# Editing a minibinder against a gamma-glutamylcyclotransferase family protein

The binder covered a patch of strands and neighbouring loops on a gamma-glutamylcyclotransferase family protein from Planctomycetota. This surface mixed aromatic and aliphatic side chains with prolines, glutamines and charged groups. The target sequence may represent one domain of the protein.

Target sequence: MTKLFIYGTLKRGYSRSAALDDQQFVSPARTLAYYRLFDTGAYPALVDAVPGVAVEGELWEVDDGCLARLDQIEDVPRLFRRQPVALAEPPDVSDAETYLYQLDAADLRDCGARWP

Starting design, a helical minibinder of 93 residues: QVDPKLILALKVRVQRINNWIEDFEAYFEAFVEAAESGSGSEEDIEELLELAIFALDAIKRLIRSTKNFRLLQEEVVREARRSGGRGGRRRRR

Here is the predicted structure of the unmutated complex.
């Protein structure tokens, strides 16, 4: 089981949420203020940033089979790469991972704390 | 002393930098292997060029990561100075 922070199309009620149907939702979640969230038009893109903002999302526990499917959906490693993420909420989680955007985001719209 | 959340942020960034270094090394090793085993065919040359691009992209990501890490590292040092100056068990000068 891996603790996965999601912030985009995988969120409950969003277009790819079915990918997590058989997995465990843990809680709403929020990163520390060391990230930025951009909009590619079809999906969001999370990147490291200092200074940044605290990005809102969800924490899930997912199994290895689900991770393999998500890695394909996220076009790992070209488009996204699964990487550690520092969360503010929940406060007792120190081993969460997320999908970080790998392409240049300089020209993308900044979403602030939440996508969409 | 230093905020545990700030320490967590730093630890995550160290792992990030290590991951980009590993990416660069993997693409560079693949580049060397392809160069050593290749026949000089057009297909072999195209592979070399692609691996070089991937290795350079890893360096670009590393450069972005070090800028953010530097700023975060400076914040950690600043926090440590404030905590040291407020240390309750130290005698005043």

Predictions, rather than measured affinities, decided every outcome here, and the structures were likewise computed. Each variant was made from the running best and compared with it. Target residues are identified as such, and all other residues belong to the binder.

## 1. Q15N

The predicted affinity class for Q15N was severely compromised. Gln15, on helix 1, had rested against the target's Pro84, but with asparagine the complex could not be modelled with confidence. The edit kept the amide and removed one methylene, so the shorter side chain may have fallen short of the proline ring. The starting design remained the running best.

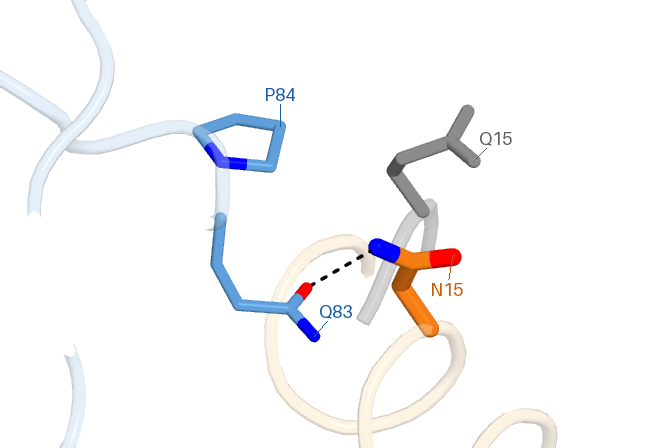
Q15N beside the target's Gln83 and Pro84, with the old side chain in gray, the new one in orange and target residues in blue. Throughout, dashed lines are the polar contacts of just the one model drawn; a bond that most other predictions lack is treated as absent in the text.

## 2. E50D

In summary, E50D was a predicted improvement. Neither glutamate nor aspartate at this helix 2 position held a steady contact with the target. Elsewhere, Arg61 gained a hydrogen bond to the backbone of the target's Pro77 while approaching the like-charged target Arg81, and Asn68 stopped packing on the target's Val50. These mixed changes did not clearly explain the gain. E50D was carried forward.

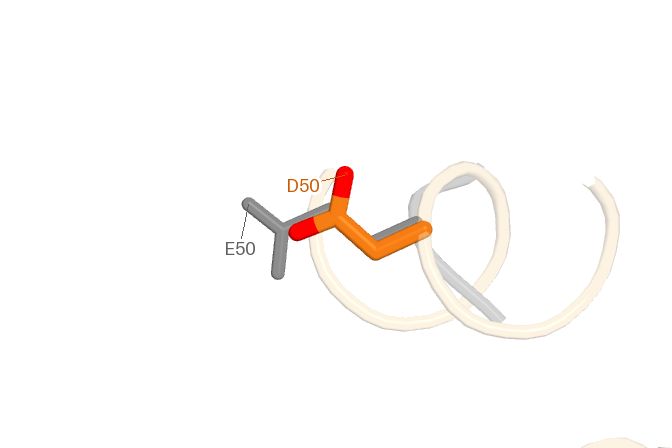
E50D, with the old binder laid onto the new pose and no target residue near enough to draw.

## 3. L71W

With L71W applied, binding was predicted to be maintained. Leucine and tryptophan at this helix 3 position both packed against the target's Val50, so the larger ring found no new partner. Other contacts were traded: Glu47 gained a salt bridge to the target's Arg78, for example, while Lys5 and Arg13 lost hydrogen bonds to the target backbone. The edit was not kept.

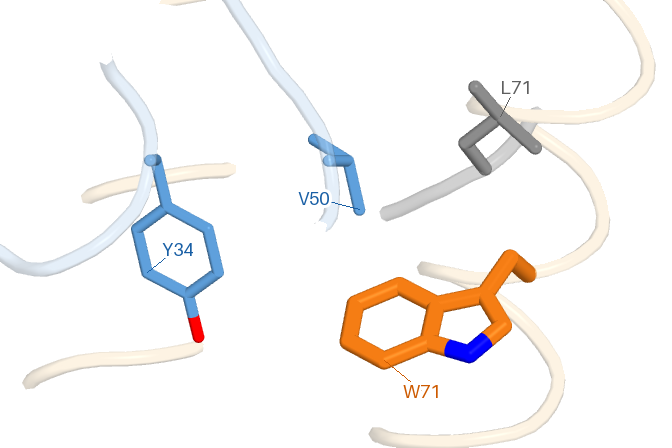
L71W with the target's Tyr34 and Val50.

## 4. R16N, R61Y, N68E and L72F

The predicted affinity class for R16N, R61Y, N68E and L72F together was severely compromised. No reliable binding arrangement emerged. Arg16 had formed a salt bridge with the target's Asp48 and lain against target Gln83 and Leu100, a span that asparagine would struggle to cover. Arg61 had hydrogen-bonded to the target's Pro77 backbone and Gln102, and Leu72 had touched target Tyr34 and Val50.

N68E also placed an acid at a position that had contacted the target's Asp48, inviting repulsion. Any of these changes could have contributed, and all were discarded.

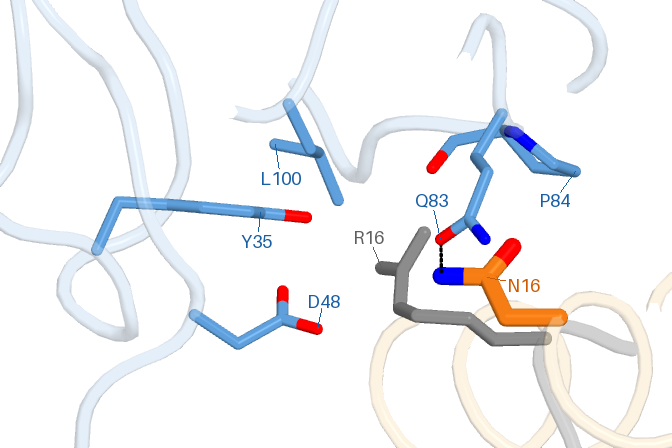
R16N with the target's Tyr35, Asp48, Gln83, Pro84 and Leu100.

## 5. L6V, N19H, F54P and D57R

In summary, L6V, N19H, F54P and D57R were a major predicted setback. The model could no longer place the binder confidently. Leu6 had packed on the target's Tyr34, and Asn19 had hydrogen-bonded to target Gln83. Phe54 had only grazed the target's Arg78, and Asp57 had no steady partner. Proline lacks a backbone amide hydrogen and may have disrupted helix 2, although its effect was not isolated. None of the edits was kept.

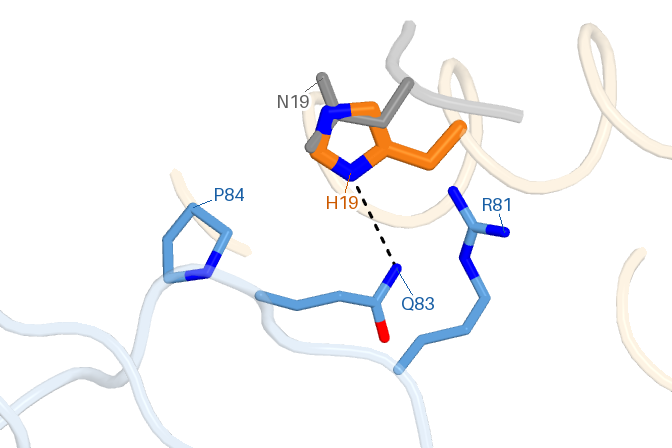
N19H with the target's Arg81, Gln83 and Pro84.

## 6. K5I, D23E, R61S and N68A

With K5I, D23E, R61S and N68A applied, binding was predicted to be greatly reduced. No dependable complex was obtained. Lys5 had hydrogen-bonded to the backbone of the target's Leu87 and Pro91, which an isoleucine side chain cannot do. Serine lacked the reach of Arg61 toward target Pro77 and Gln102, and alanine offered less surface than Asn68 beside target Asp48. D23E lengthened the acid paired with the target's Arg81. The loss could not be assigned to one edit, and the set was dropped.

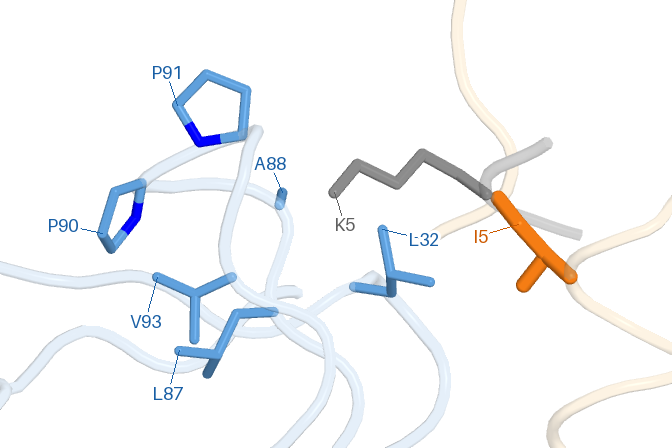
K5I, laid onto the earlier design's pose, with target residues including Leu32, Leu87 and Pro91.

## 7. R61Y

The predicted affinity class for R61Y alone was compromised. Arg61, on helix 2, had hydrogen-bonded to both the target's Gln102 and the backbone of target Pro77. Tyrosine still packed against that glutamine and bonded to its backbone, but lost the link to the proline. Although the edit removed a positive charge near the target's Arg81, the long, flexible arginine apparently suited this site better. Arg61 stayed.

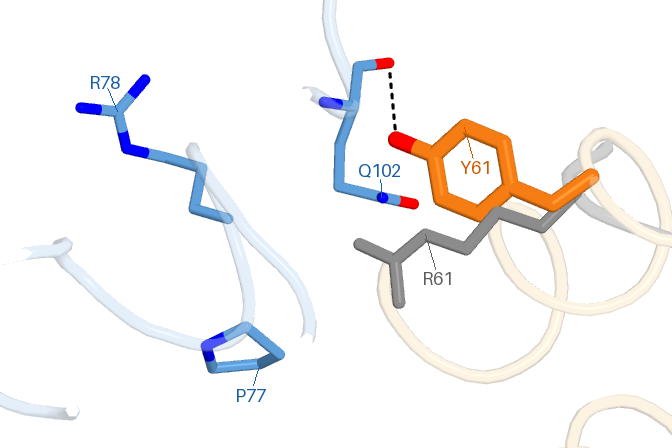
R61Y with the target's Pro77, Arg78 and Gln102.

## 8. R16Y

In summary, R16Y was a predicted improvement. Tyrosine at this helix 1 position gave up the salt bridge to the target's Asp48, but kept the packing against target Asp48, Gln83 and Leu100 and the hydrogen bond to the target's Pro84 backbone. It added packing on target Tyr35 and Pro84, along with a hydrogen bond to that tyrosine.

A broad ring with a polar tip probably fitted this partly hydrophobic site well enough to outweigh the lost charge pair. Elsewhere, Phe54 settled against the target's Arg78, while Val12 lost some packing. R16Y joined the running best.

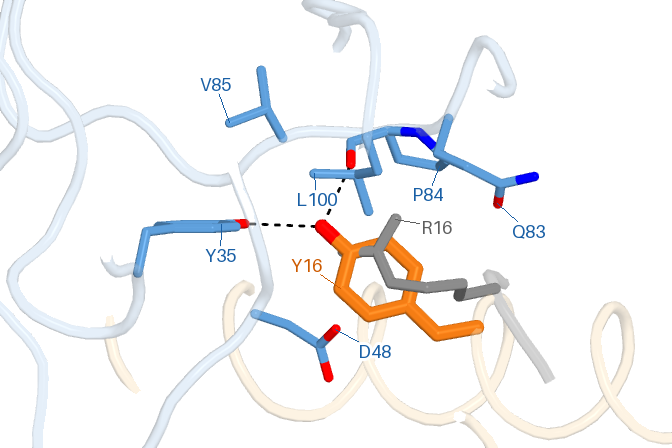
R16Y with the target's Tyr35, Asp48, Gln83, Pro84, Val85 and Leu100.

## 9. N19L, D57E, K60R and E75A

With N19L, D57E, K60R and E75A applied, binding was expected to be greatly reduced. Leu19 packed on the target's Pro84 and made a backbone hydrogen bond to target Arg81, but lost asparagine's bond to target Gln83. On helix 2, Asp57 and Lys60 had formed salt bridges with the target's Arg78 and Asp104, respectively. Neither replacement retained its bridge, a reminder that preserving charge need not preserve geometry. E75A removed a faint contact with the target's Tyr34. The polar losses may have added up, and the variant was discarded.

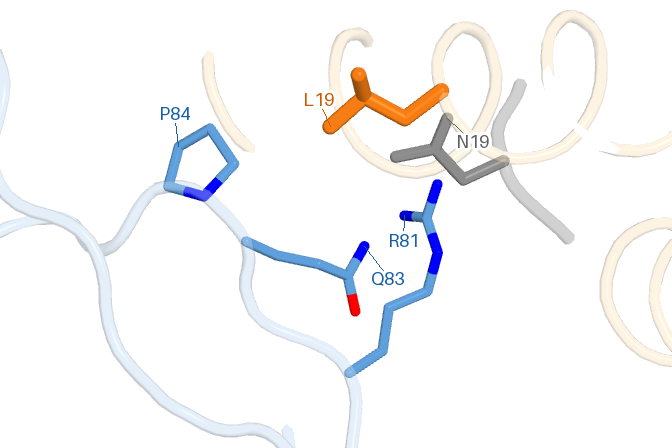
N19L with the target's Arg81, Gln83 and Pro84.

## 10. L71V

The predicted affinity class for L71V was essentially unaltered. Valine touched the target's Val50 just as leucine had. Together with the earlier tryptophan, this suggested that position 71 accepted hydrophobic side chains of very different sizes. Leu71 was retained.

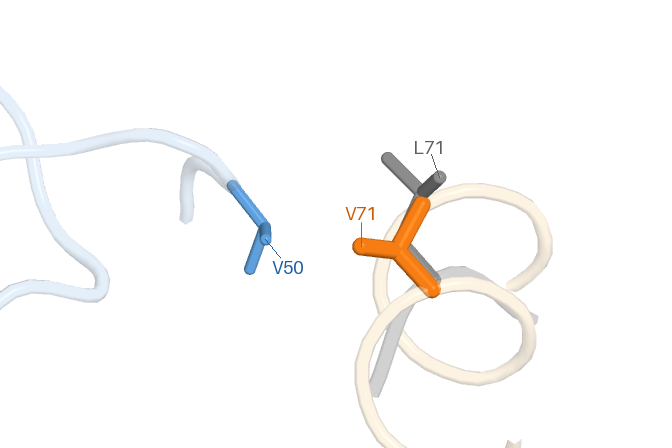
L71V with the target's Val50.

## 11. D23S

In summary, D23S was a neutral change in the prediction. Serine replaced the salt bridge from helix 1 to the target's Arg81 with a hydrogen bond. Neighbouring Glu22 picked up a salt bridge to that arginine, perhaps compensating, and Asn19 switched its hydrogen bonding from target Gln83 to target Arg81 and Gln102. The running best did not change.

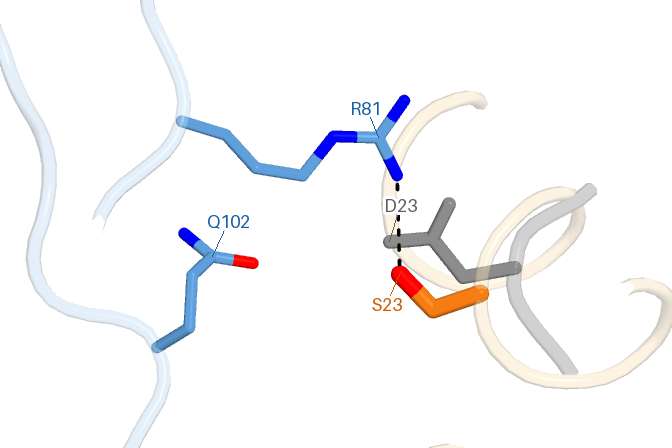
D23S with the target's Arg81 and Gln102.

## 12. Q15E

With Q15E applied, binding was predicted to be maintained. Glutamate packed on the target's Pro84 as glutamine had. The two have the same length, whereas the poorly tolerated asparagine was shorter, so reach seemed to matter more here than the terminal group. Gln15 was retained.

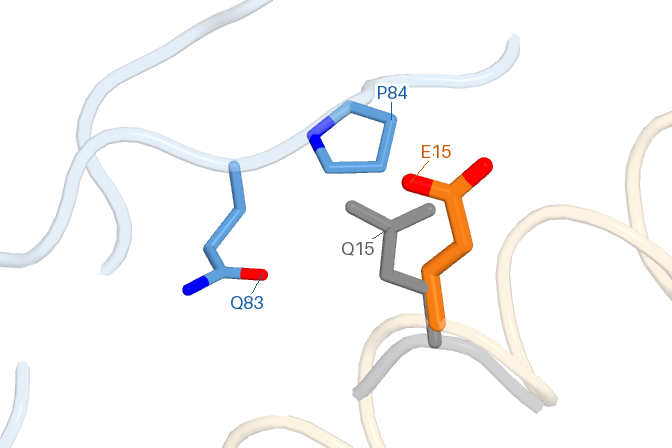
Q15E with the target's Gln83 and Pro84.

## 13. L8M, D23S, D44E and N68M

The predicted affinity class for L8M, D23S, D44E and N68M together was improved. The binder shifted on the target. Met8, on helix 1, kept leucine's contact with the target's Ala86 and exchanged target Ser94 for Leu32. On helix 3, Met68 gave up asparagine's hydrogen bonds to the target's Asp48 and Val50, and packed against target Tyr34 and Val50. Ser23 hydrogen-bonded to the target's Arg81 in place of the salt bridge, while position 44 made no steady contact before or after.

The flexible methionines plausibly suited these greasy patches, and D23S had been neutral alone, but no single edit could be credited. All four were carried forward.

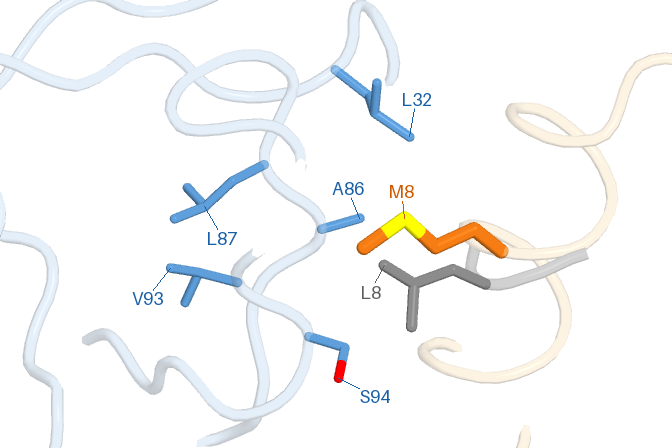
L8M with the target's Leu32, Ala86, Leu87, Val93 and Ser94.

## 14. Y27L

In summary, Y27L was a major predicted setback. Tyr27, on helix 1, had only brushed the target's Pro77, yet its replacement left no trustworthy model of the complex. So light a contact did not explain the loss, and the ring may instead have supported the binder's own fold. Tyr27 stayed.

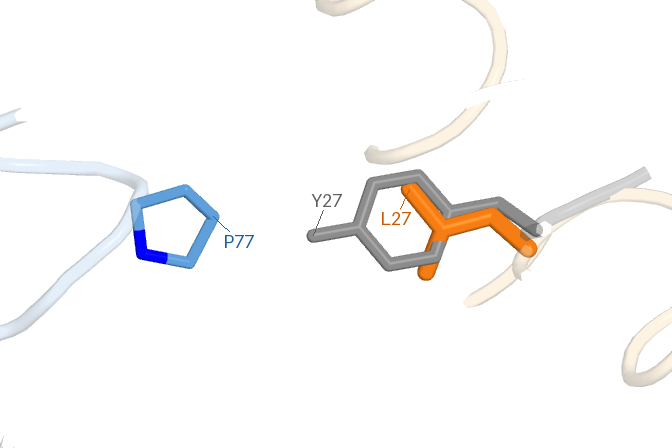
Y27L, laid onto the earlier design's pose, with the target's Pro77.

## 15. L6Q, A9T, N19M and L51M

With L6Q, A9T, N19M and L51M applied, binding was predicted to be greatly reduced. The binder's placement became uncertain. Leu6 and Ala9 had both packed on the target's Tyr34, and their replacements brought polar groups to that aromatic surface. Methionine could not reproduce the amide hydrogen bonding of Asn19, which had engaged target Gln83. Leu51 had rested on the target's Pro77 and Arg78. The individual effects remained unresolved, and the set was dropped.

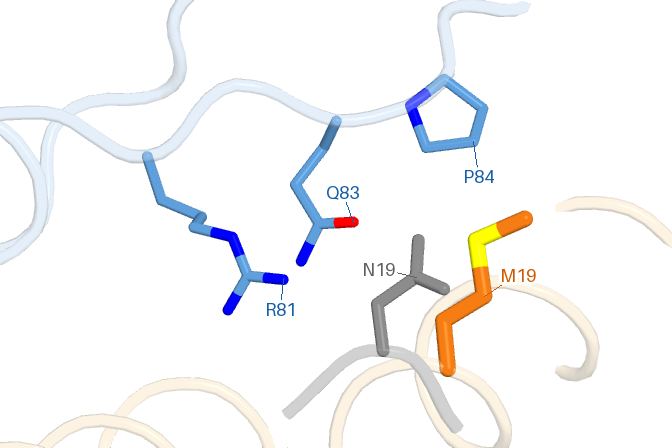
N19M, laid onto the earlier design's pose, with the target's Arg81, Gln83 and Pro84.

## 16. F28T

The predicted affinity class for F28T was essentially unaltered. Neither side chain at this helix 1 position made steady contact with the target. Unlike its neighbour Tyr27, Phe28 could apparently lose its ring at little cost. The edit was not adopted.

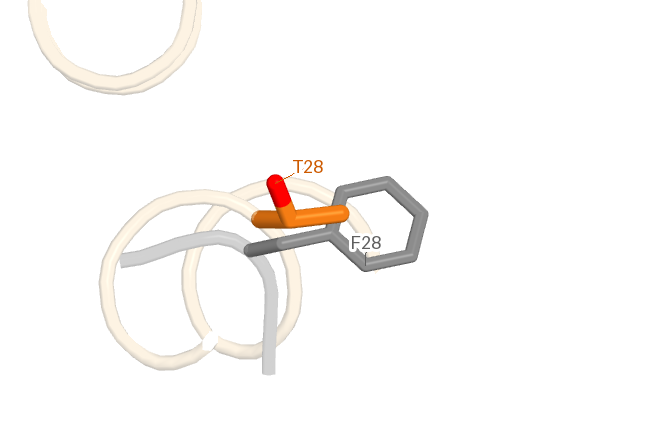
F28T, with no target residue near enough to draw.

## 17. K5M

In summary, K5M was a neutral change in the prediction. In this running best, Lys5 simply packed against the target's Leu32, and methionine did the same. The contact probably relied on the long nonpolar stretch that the two side chains share. Lys5 was retained.

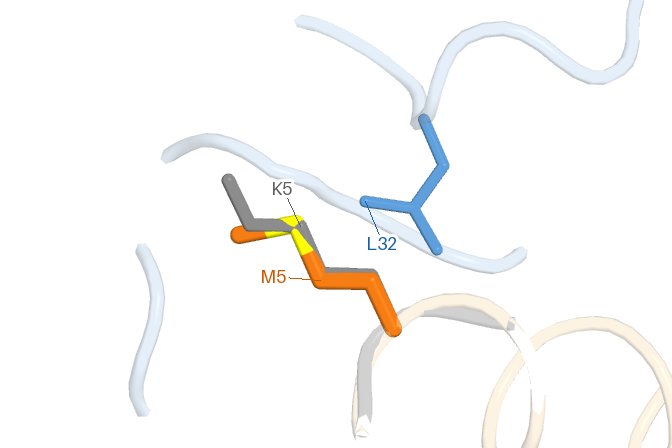
K5M with the target's Leu32.

## 18. R61Y

With R61Y applied to the updated running best, binding was predicted to be greatly reduced. Arg61 had hydrogen-bonded to the backbone of the target's Gln102, whereas tyrosine now held no steady contact. One lost bond may not account for so large a drop, but arginine had now been favored over tyrosine in two backgrounds. The edit was again discarded.

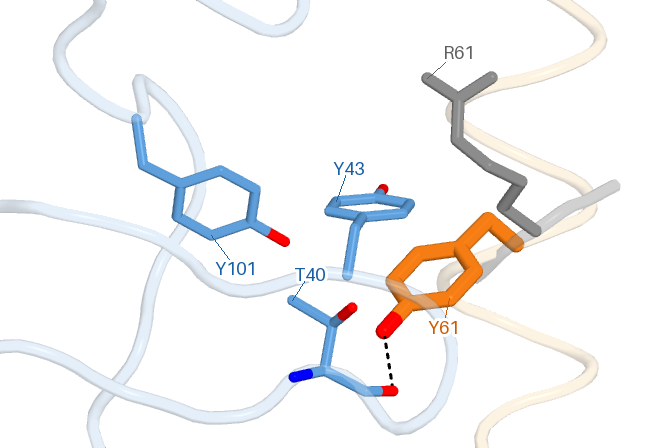
R61Y, with the old binder laid onto the new pose, beside the target's Thr40, Tyr43 and Tyr101.

## 19. A9I

The predicted affinity class for A9I was essentially unaltered. Isoleucine kept alanine's contact with the target's Tyr34 and also reached target Tyr35. One helical turn away, however, Val12 lost its packing on the target's Ala86, which may have offset the addition. Ala9 was retained.

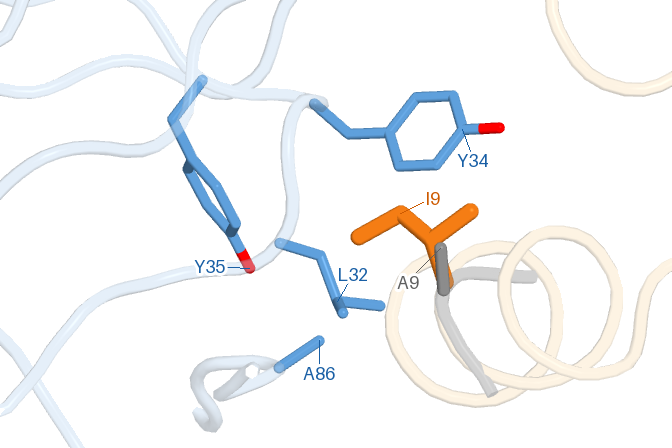
A9I with the target's Leu32, Tyr34, Tyr35 and Ala86.

## What this target favors

The best design came from variant 13 and carried L8M, R16Y, D23S, D44E, E50D and N68M. Its interface was modelled with confidence, and its predicted binding was far better than that of the start.

Final design: QVDPKLIMALKVRVQYINNWIESFEAYFEAFVEAAESGSGSEEEIEELLDLAIFALDAIKRLIRSTKMFRLLQEEVVREARRSGGRGGRRRRR

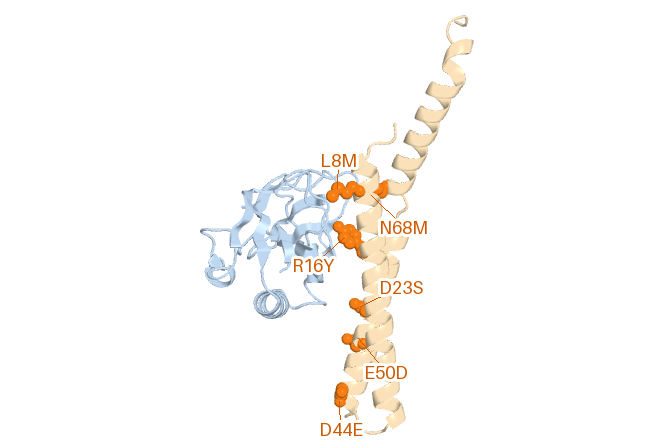
The final complex, with the target in pale blue, the binder in pale orange and side chains that differ from the start as orange spheres.

The predictions favored an interface carried mainly by helix 1. At its centre, Tyr16 combined broad packing with hydrogen bonds to the target's Tyr35 and Pro84 backbone, while Arg13 paired with target Asp48. Nonpolar side chains at positions 6, 8, 9, 12 and 68 covered the target's Leu32, Tyr34, Val50 and Pro84 to Ala86. Position 15 favored the length of glutamine or glutamate.

Further along, Asn19 and Ser23 hydrogen-bonded to the target's Gln83 and Arg81, with aspartate serving about equally well at position 23. Trp20, Leu51 and Phe54 packed around target Pro77, Arg78, Arg81 and Gln102, supported by a salt bridge from Glu47 and a hydrogen bond from Arg61. Positions 5, 9, 28 and 71 tolerated the single edits tried there without gaining from them.

The predictions argued against shortening Gln15 to asparagine, replacing Tyr27 with leucine or putting tyrosine at position 61. Every variant that replaced Asn19 also fared badly, though always alongside other edits, so they favored keeping that small amide, with less certainty.